# Shaping a minibinder against a NifU-domain protein

An arginine on one of the target's helices stood out at this site, offering a binder a positive charge, hydrogen-bond donors and a long flank to lean against. Around it lay aromatic side chains, cysteine-bearing loops and the beginning of the target chain. The target was a NIF system FeS cluster assembly NifU N-terminal domain-containing protein from Alphaproteobacteria, and the sequence used may represent just one domain of it.

Target sequence: MLDDIYNRRILELAADIPRLGRLDAPDASATAHSKLCGSTVTVDLSVKDGTVTDFAHEVKACALGQASSSLMARHVVGAKADELREVRDTVRRMLKENGPAPQGEWADLAVLEPVRDFKARHASTLLTFDAVVNALDQVAAKAQAAE

The binder was an 82-residue miniprotein that met the target with two helices and the loop between them.

Starting binder: NPPTPSQRRRAIAGFNLLVKEVKEKIEYQKKNPDIPKEDVKEYFSETLVILKRVLKYLDDDHLKIYEKTKKEIEEFIKNYKN

Here is the predicted structure of the unmutated complex.
Amino acid sequence: MLDDIYNRRILELAADIPRLGRLDAPDASATAHSKLCGSTVTVDLSVKDGTVTDFAHEVKACALGQASSSLMARHVVGAKADELREVRDTVRRMLKENGPAPQGEWADLAVLEPVRDFKARHASTLLTFDAVVNALDQVAAKAQAAE
Amino acid sequence: NPPTPSQRRRAIAGFNLLVKEVKEKIEYQKKNPDIPKEDVKEYFSETLVILKRVLKYLDDDHLKIYEKTKKEIEEFIKNYKN
């Protein structure tokens, strides 16, 4: 059953985005952009031993992109890189392949499930996840080069 | 069941936000005319579906704004070249 995608929780998340801004000395930064929607999310990450220790972002997105970024910001610090890669893949499958919503610590992302019916909004909803994975890939590449 | 005051307040906020996004998207699309018309149409079709769902919690003034917004979208799509 489809719920209204601009429900109470989505609006609350979009109105209260934690960790807006930039980090002074992040380990990596990445920007994701949706050409169809014009939305842009830039994330900064600090990482130690494969765990995110700090996070900041700039969000220029519609309410769905804002809500997605809000959810990322609420859970990302303390998360492991592999966990974040799996979360991103799970959200993509939830939207594009009718996959189940994420479980456990990321179960809040189920609020995004109704977006599955609005294909033109998938990219905007995924920007924060794509940017975080990109930044984590940068950190991993730097770590491998230093070996 | 009729919406609570909180539900109505949220529905109004969501409606107003979506109408604002329509205006911004039209301006964005004028600057980005190489996007296929089919994709632009799909985006706005989804927007109108969402607006209509929110509208059921709202009044006749919002219905008038919805109809105006729908006409604005239709005129923009009609004139979209790609």

Both the structures and the effects on binding are computational predictions, not experimental measurements. Each variant was made from, and compared with, the best design up to that point, called the parent sequence.

## Around the target's Arg121 and Phe118

E46M replaced a glutamate on the binder's second helix. Glu46 had formed a salt bridge with that prominent arginine, the target's Arg121, while hydrogen-bonding to the backbone of Lys119 and Ala120 and resting against Phe118 and Ala120. The substitution is expected to hurt binding severely. The variant could not be placed reliably on the target, so its contacts remained unknown. Methionine has similar reach but no charge and little capacity for hydrogen bonding, which probably made it a poor stand-in.

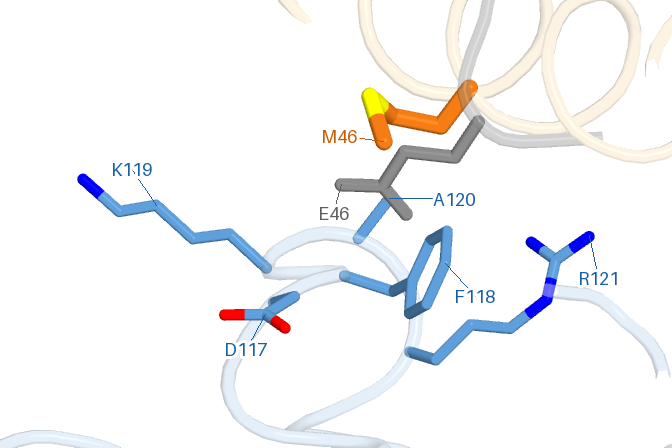
E46M beside target residues Asp117 to Arg121, with the old side chain in gray, the new one in orange and the target's residues in blue. Here and below, any dashes link polar atoms that lie close in one sampled model; the text follows the consensus of the predictions, so the two can differ.

L18E/I50Y altered both helices. The binder's Leu18 had leaned on the target's Tyr6, and its Ile50 on the target's Ile5 and Phe118. Together, the substitutions are expected to make little difference. Glu18 hydrogen-bonded to Tyr6 and paired with Arg121, while Tyr50 lay against Ile5 and Tyr6. However, the binder's Glu21 lost its hydrogen bonds to Tyr6 and the target's Ala63 backbone, so gains and losses may have canceled.

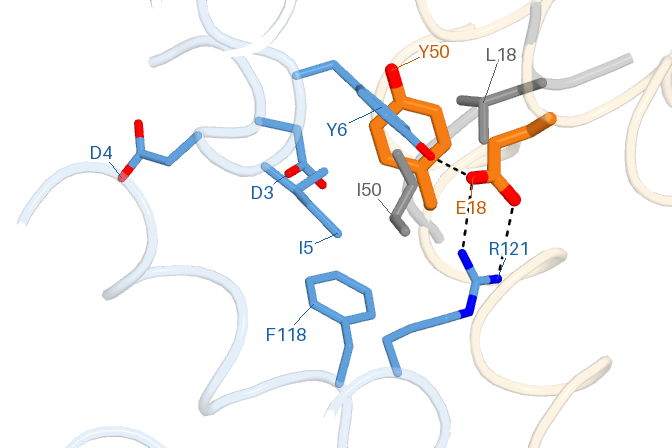
L18E/I50Y, with target residues including Ile5, Tyr6, Phe118 and Arg121.

L18F put an aromatic ring in place of the same leucine beside the target's Tyr6. Predicted binding stayed about level. Phe18 only grazed the target's Ala63, and the binder's Glu21 traded its hydrogen bond to Tyr6 for a salt bridge with Arg121. The leucine's packing appeared to be replaceable.

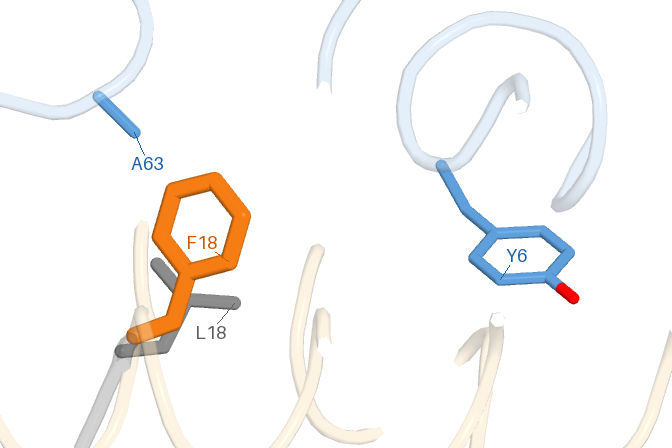
L18F near the target's Tyr6 and Ala63.

R53Q removed the charge from the binder's Arg53, which had just brushed the target's Leu2 and Phe118. This is expected neither to help nor to hurt. Gln53 found no lasting partner, but there had probably been little to lose. The starting design remained the parent sequence.

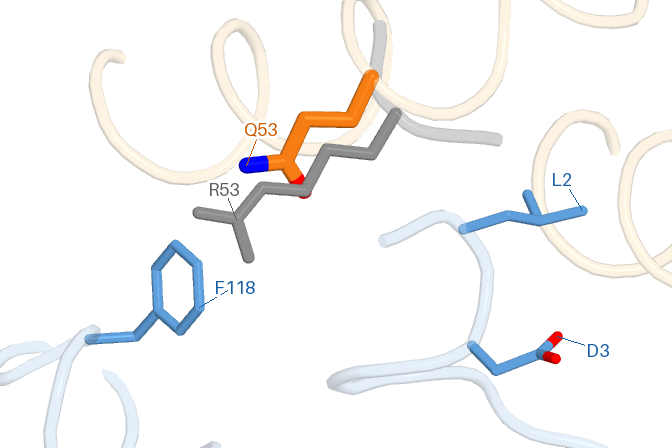
R53Q with the target's Leu2, Asp3 and Phe118.

## The first helix, facing the target's Arg8 and Tyr6

R10D reversed the charge of the binder's Arg10, which had sat against another positive side chain, the target's Arg8. The reversal is expected to help, and it entered the parent sequence. Asp10 stayed in contact with Arg8 and formed a salt bridge with it. Turning repulsion into attraction was the likely benefit, even though the binder's Arg9 now came close to Arg8.

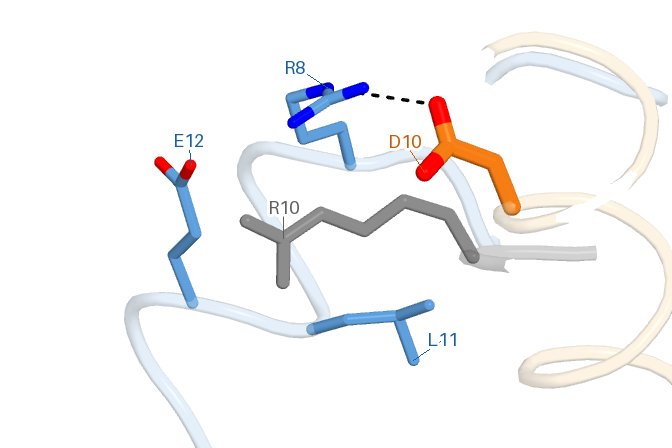
R10D alongside the target's Arg8, Leu11 and Glu12.

In E21L, a hydrocarbon side chain replaced the binder's Glu21. The glutamate had touched the target's Tyr6 and Cys62 and hydrogen-bonded to Tyr6 and the Ala63 backbone. Leucine here is expected to hurt, so Glu21 stayed. Leu21 still met Tyr6 but could form no side-chain hydrogen bonds, suggesting that this spot called for an acceptor as well as a surface to cover the ring.

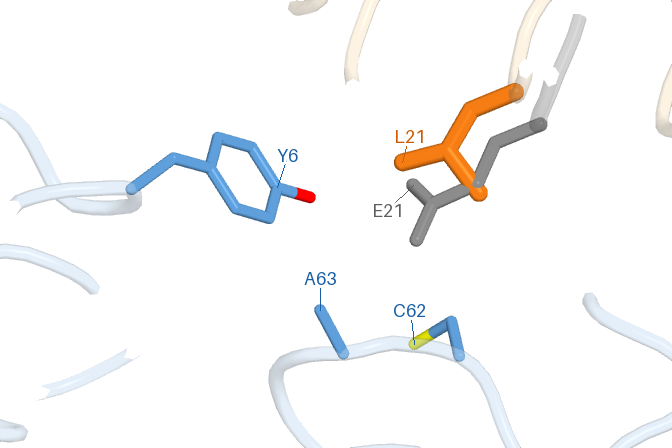
E21L among the target's Tyr6, Cys62 and Ala63.

## The middle of the second helix

T47S trimmed a methyl group from the binder's Thr47, a hydrogen-bond partner of the target's Arg121. The smaller residue is expected to help, and it was carried forward with R10D. Ser47 kept the hydrogen bond, while farther away the binder's Tyr28 stopped packing against the target's Lys35. These contacts did not explain the gain, though serine may have fitted more easily beside the arginine.

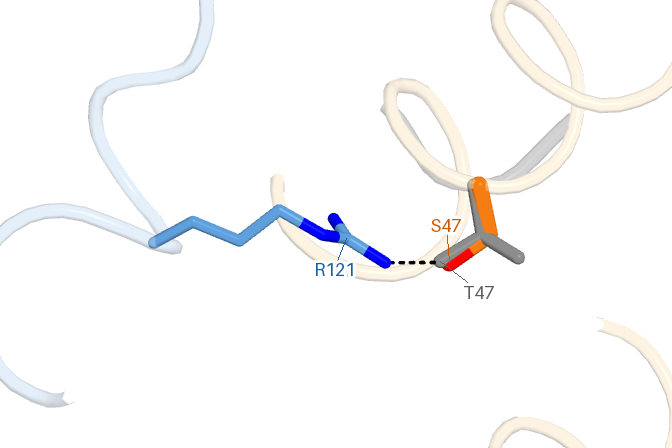
T47S next to the target's Arg121.

Q7T/V49Y changed the binder's Gln7, which had no consistent contact with the target, and Val49, which lightly touched the target's Phe118. No appreciable effect on binding is expected. Thr7 remained unengaged, and Tyr49 settled against Phe118, while the binder's Tyr43 lost contact with the target's Cys37. The added aromatic packing seemed to bring no net benefit, and the pair was not kept.

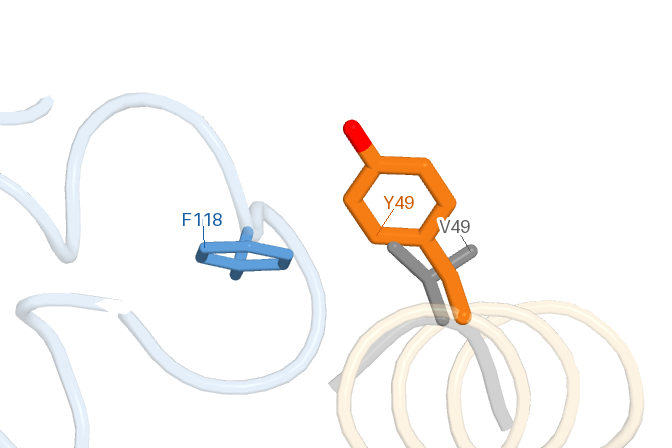
V49Y and the target's Phe118.

E46Y/K56M replaced the binder's Glu46, with its bonds to the target's Arg121 and nearby backbone, along with Lys56, which had scarcely reached the target's Met1. This combination is expected to hurt badly. Tyr46 lay against the target's Leu64, Phe118 and Arg121 without any of the glutamate's polar bonds, and Met56 made no stable contact. On the binder's first helix, Leu17 and Leu18 came away from Tyr6, and Glu21 lost its hydrogen bond to it. Given the E46M result, losing Glu46 was the likelier cause, although K56M was never tried alone.

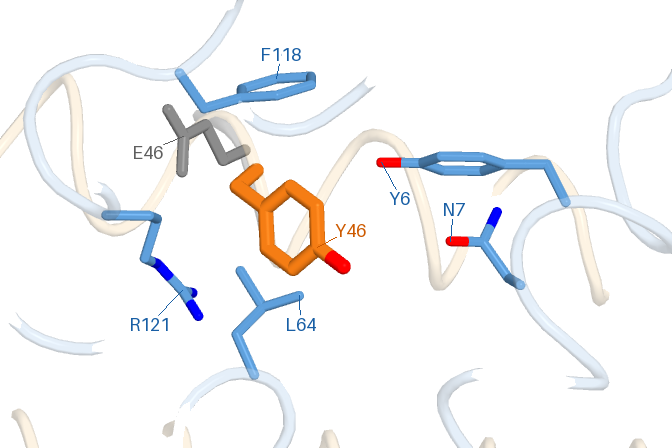
E46Y, with the old binder laid onto the new pose, near target residues including Leu64, Phe118 and Arg121.

S47W/I50Y introduced two aromatic side chains. The binder's Ser47 had hydrogen-bonded to the target's Arg121, and Ile50 had nestled among the target's Ile5, Tyr6, Phe118 and Arg121. The expected result is a large loss of binding. Trp47 pressed against Arg121 without the hydrogen bond, Tyr50 reached only Ile5 and Phe118, and the binder's Tyr43 lost both its packing and its backbone hydrogen bond with Arg121. Since I50Y had been tolerated alongside L18E, the bulky tryptophan was the stronger suspect, but no variant isolated it. The parent sequence kept Ser47 and Ile50.

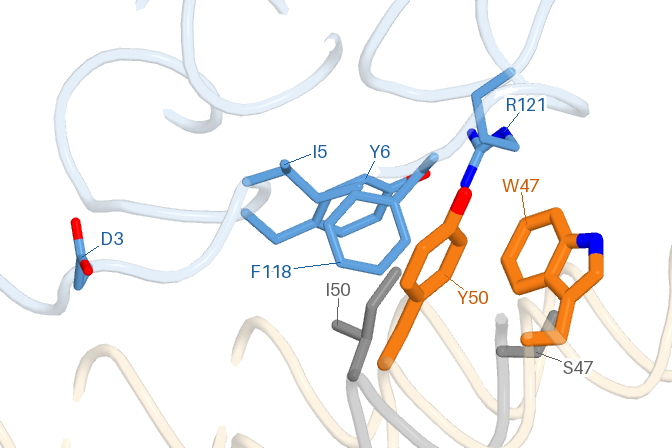
S47W/I50Y amid target residues including Ile5, Tyr6, Phe118 and Arg121.

## Along the target's N-terminal stretch

S6E placed an acid at the binder's Ser6, which had hydrogen-bonded to the target's Arg8. Binding is expected to stay much the same. Glu6 lay against Arg8 and formed a salt bridge, but with Asp10 already serving that arginine, another negative charge may have had little to add.

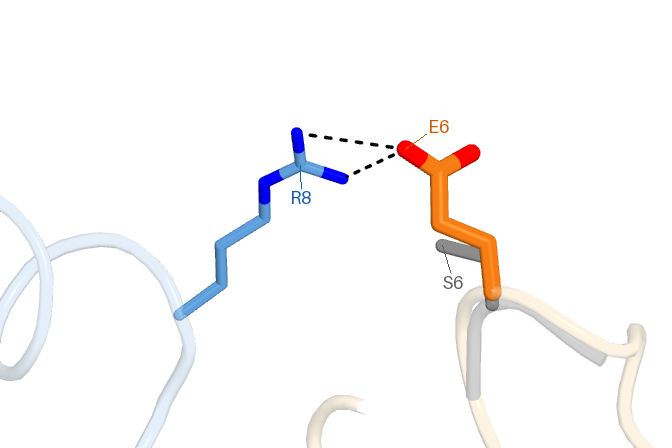
S6E beside the target's Arg8.

With Y57L, the binder gave up the ring of Tyr57, which had rested on the target's Met1. The swap is expected to be neutral, and the parent sequence was unchanged. Leu57 touched the target's Leu2 instead, plausibly exchanging one peripheral hydrophobic contact for another.

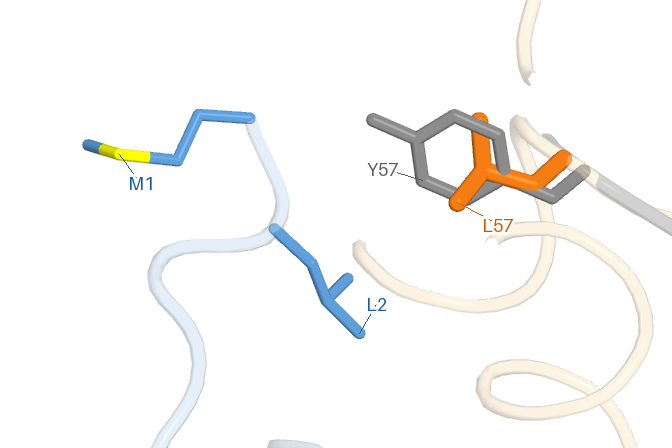
Y57L near the target's Met1 and Leu2.

L17Q/V54F made one binder position more polar and another larger. Leu17 had contacted the target's Tyr6 and Ala63, and Val54 the target's Asp3. The pair is expected to help, and both substitutions joined the parent sequence. Gln17 retained the leucine's partners and also reached the target's Leu11, while Phe54 met Tyr6. The binder's Tyr28 also regained its packing against the target's Lys35. Enclosing Tyr6 more fully from both helices may have been the advantage, though the credit could not be assigned to either substitution.

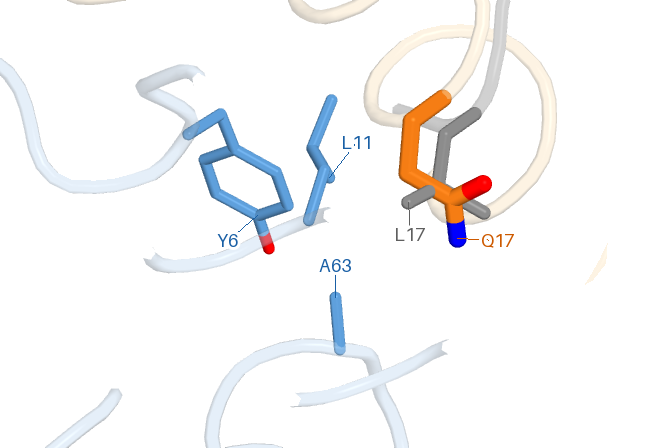
L17Q with the target's Tyr6, Leu11 and Ala63.

G14M added a long side chain at the binder's Gly14, which had made only glancing contact with the target's Tyr6 and Leu11. Filling this space is expected to hurt, and the glycine was retained. Met14 touched the target's Tyr6, Asn7 and Leu11, but the binder's Gln17 lost its hold on Tyr6 and Leu11. The methionine apparently competed for surface that its neighbor one helical turn away had already covered.

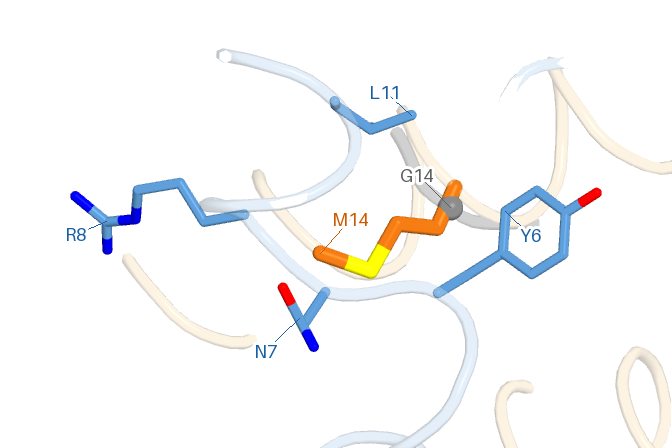
G14M facing the target's Tyr6, Asn7, Arg8 and Leu11.

## The two ends of the second helix's contact surface

R53Q came up again, now in a parent sequence where the binder's Arg53 formed a salt bridge with the target's Asp4. Little change in binding is expected. Gln53 merely skimmed the target's Leu2 and Asp4. Salt bridges at the rim of an interface compete with water, which may be why this one was dispensable.

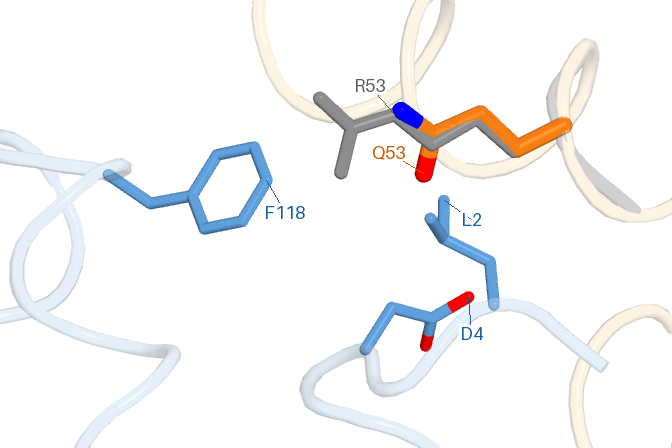
R53Q alongside the target's Leu2, Asp4 and Phe118.

Y57F took the hydroxyl off the binder's Tyr57, which in this parent sequence leaned on the target's Leu2. Its removal is expected to leave binding essentially as it was. Phe57 kept the same contact, so the hydroxyl had probably contributed little.

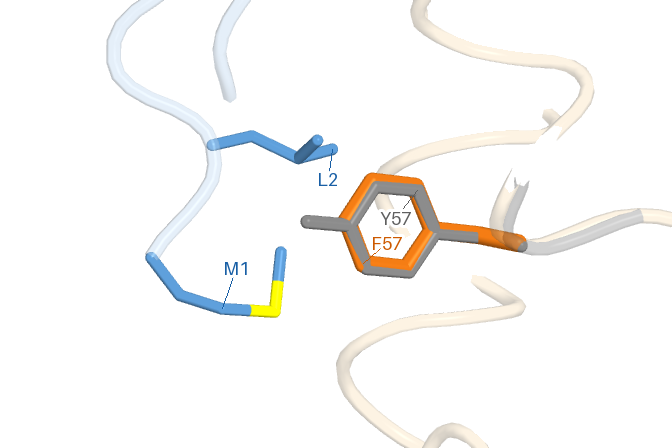
Y57F next to the target's Met1 and Leu2.

Y57D exchanged that same tyrosine beside Leu2 for a short, charged side chain. The variant is expected to bind about as well as the parent sequence. Asp57 had no persistent contact with the target, which suggested that packing at this position mattered little in the first place.

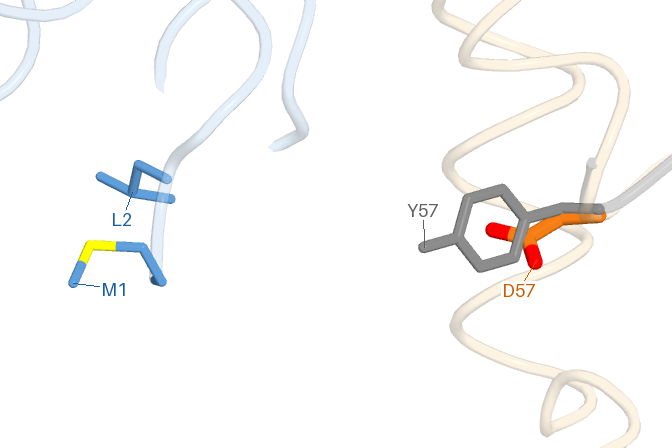
Y57D with the target's Met1 and Leu2.

E42A shortened the binder's Glu42, which had lain against the target's Lys119. Neither help nor harm is expected, and the substitution was not carried forward. Ala42 made only faint contact with the target's Ala120. Despite their opposite charges, the glutamate and lysine had not formed a salt bridge, so there was probably little attraction to give up.

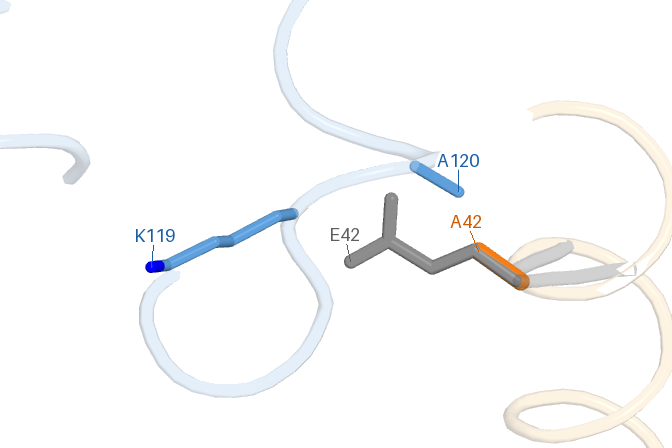
E42A near the target's Lys119 and Ala120.

## The interface as a whole

The best design overall carried R10D/L17Q/T47S/V54F and was predicted to be a far better binder than the starting design, with a confidently modeled interface.

Final binder: NPPTPSQRRDAIAGFNQLVKEVKEKIEYQKKNPDIPKEDVKEYFSESLVILKRFLKYLDDDHLKIYEKTKKEIEEFIKNYKN

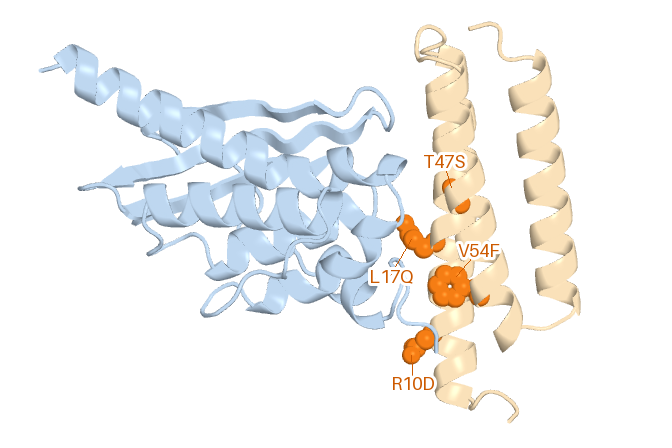
The whole final complex, with the target in pale blue, the binder in pale orange and the side chains that differ from the start as orange spheres.

The predictions favored a binder anchored by glutamates that engaged both side chains and backbone on the target: Glu46 at Arg121 and the Lys119–Ala120 backbone, and Glu21 at Tyr6 and the Ala63 backbone. They also favored an acid at binder position 10, opposite the target's Arg8, and a small hydroxyl-bearing residue at 47, beside Arg121. Around the target's Tyr6, they preferred the binder's Gln17 and Phe54 as a pair, with Ile50 supplying hydrophobic contact nearby. The binder's Lys25 and Tyr28 held the target's Lys35–Gly38 stretch and its Tyr43 lay against Arg121, but these positions were never varied.

The changes to avoid, by the same predictions, were hydrophobic or aromatic replacements for either anchoring glutamate, a positive charge at 10, a long side chain at 14 and probably a bulky ring at 47. Binder positions 6, 7, 18, 42, 49, 53 and 57 tolerated the substitutions tried, but even new contacts there brought no predicted gain.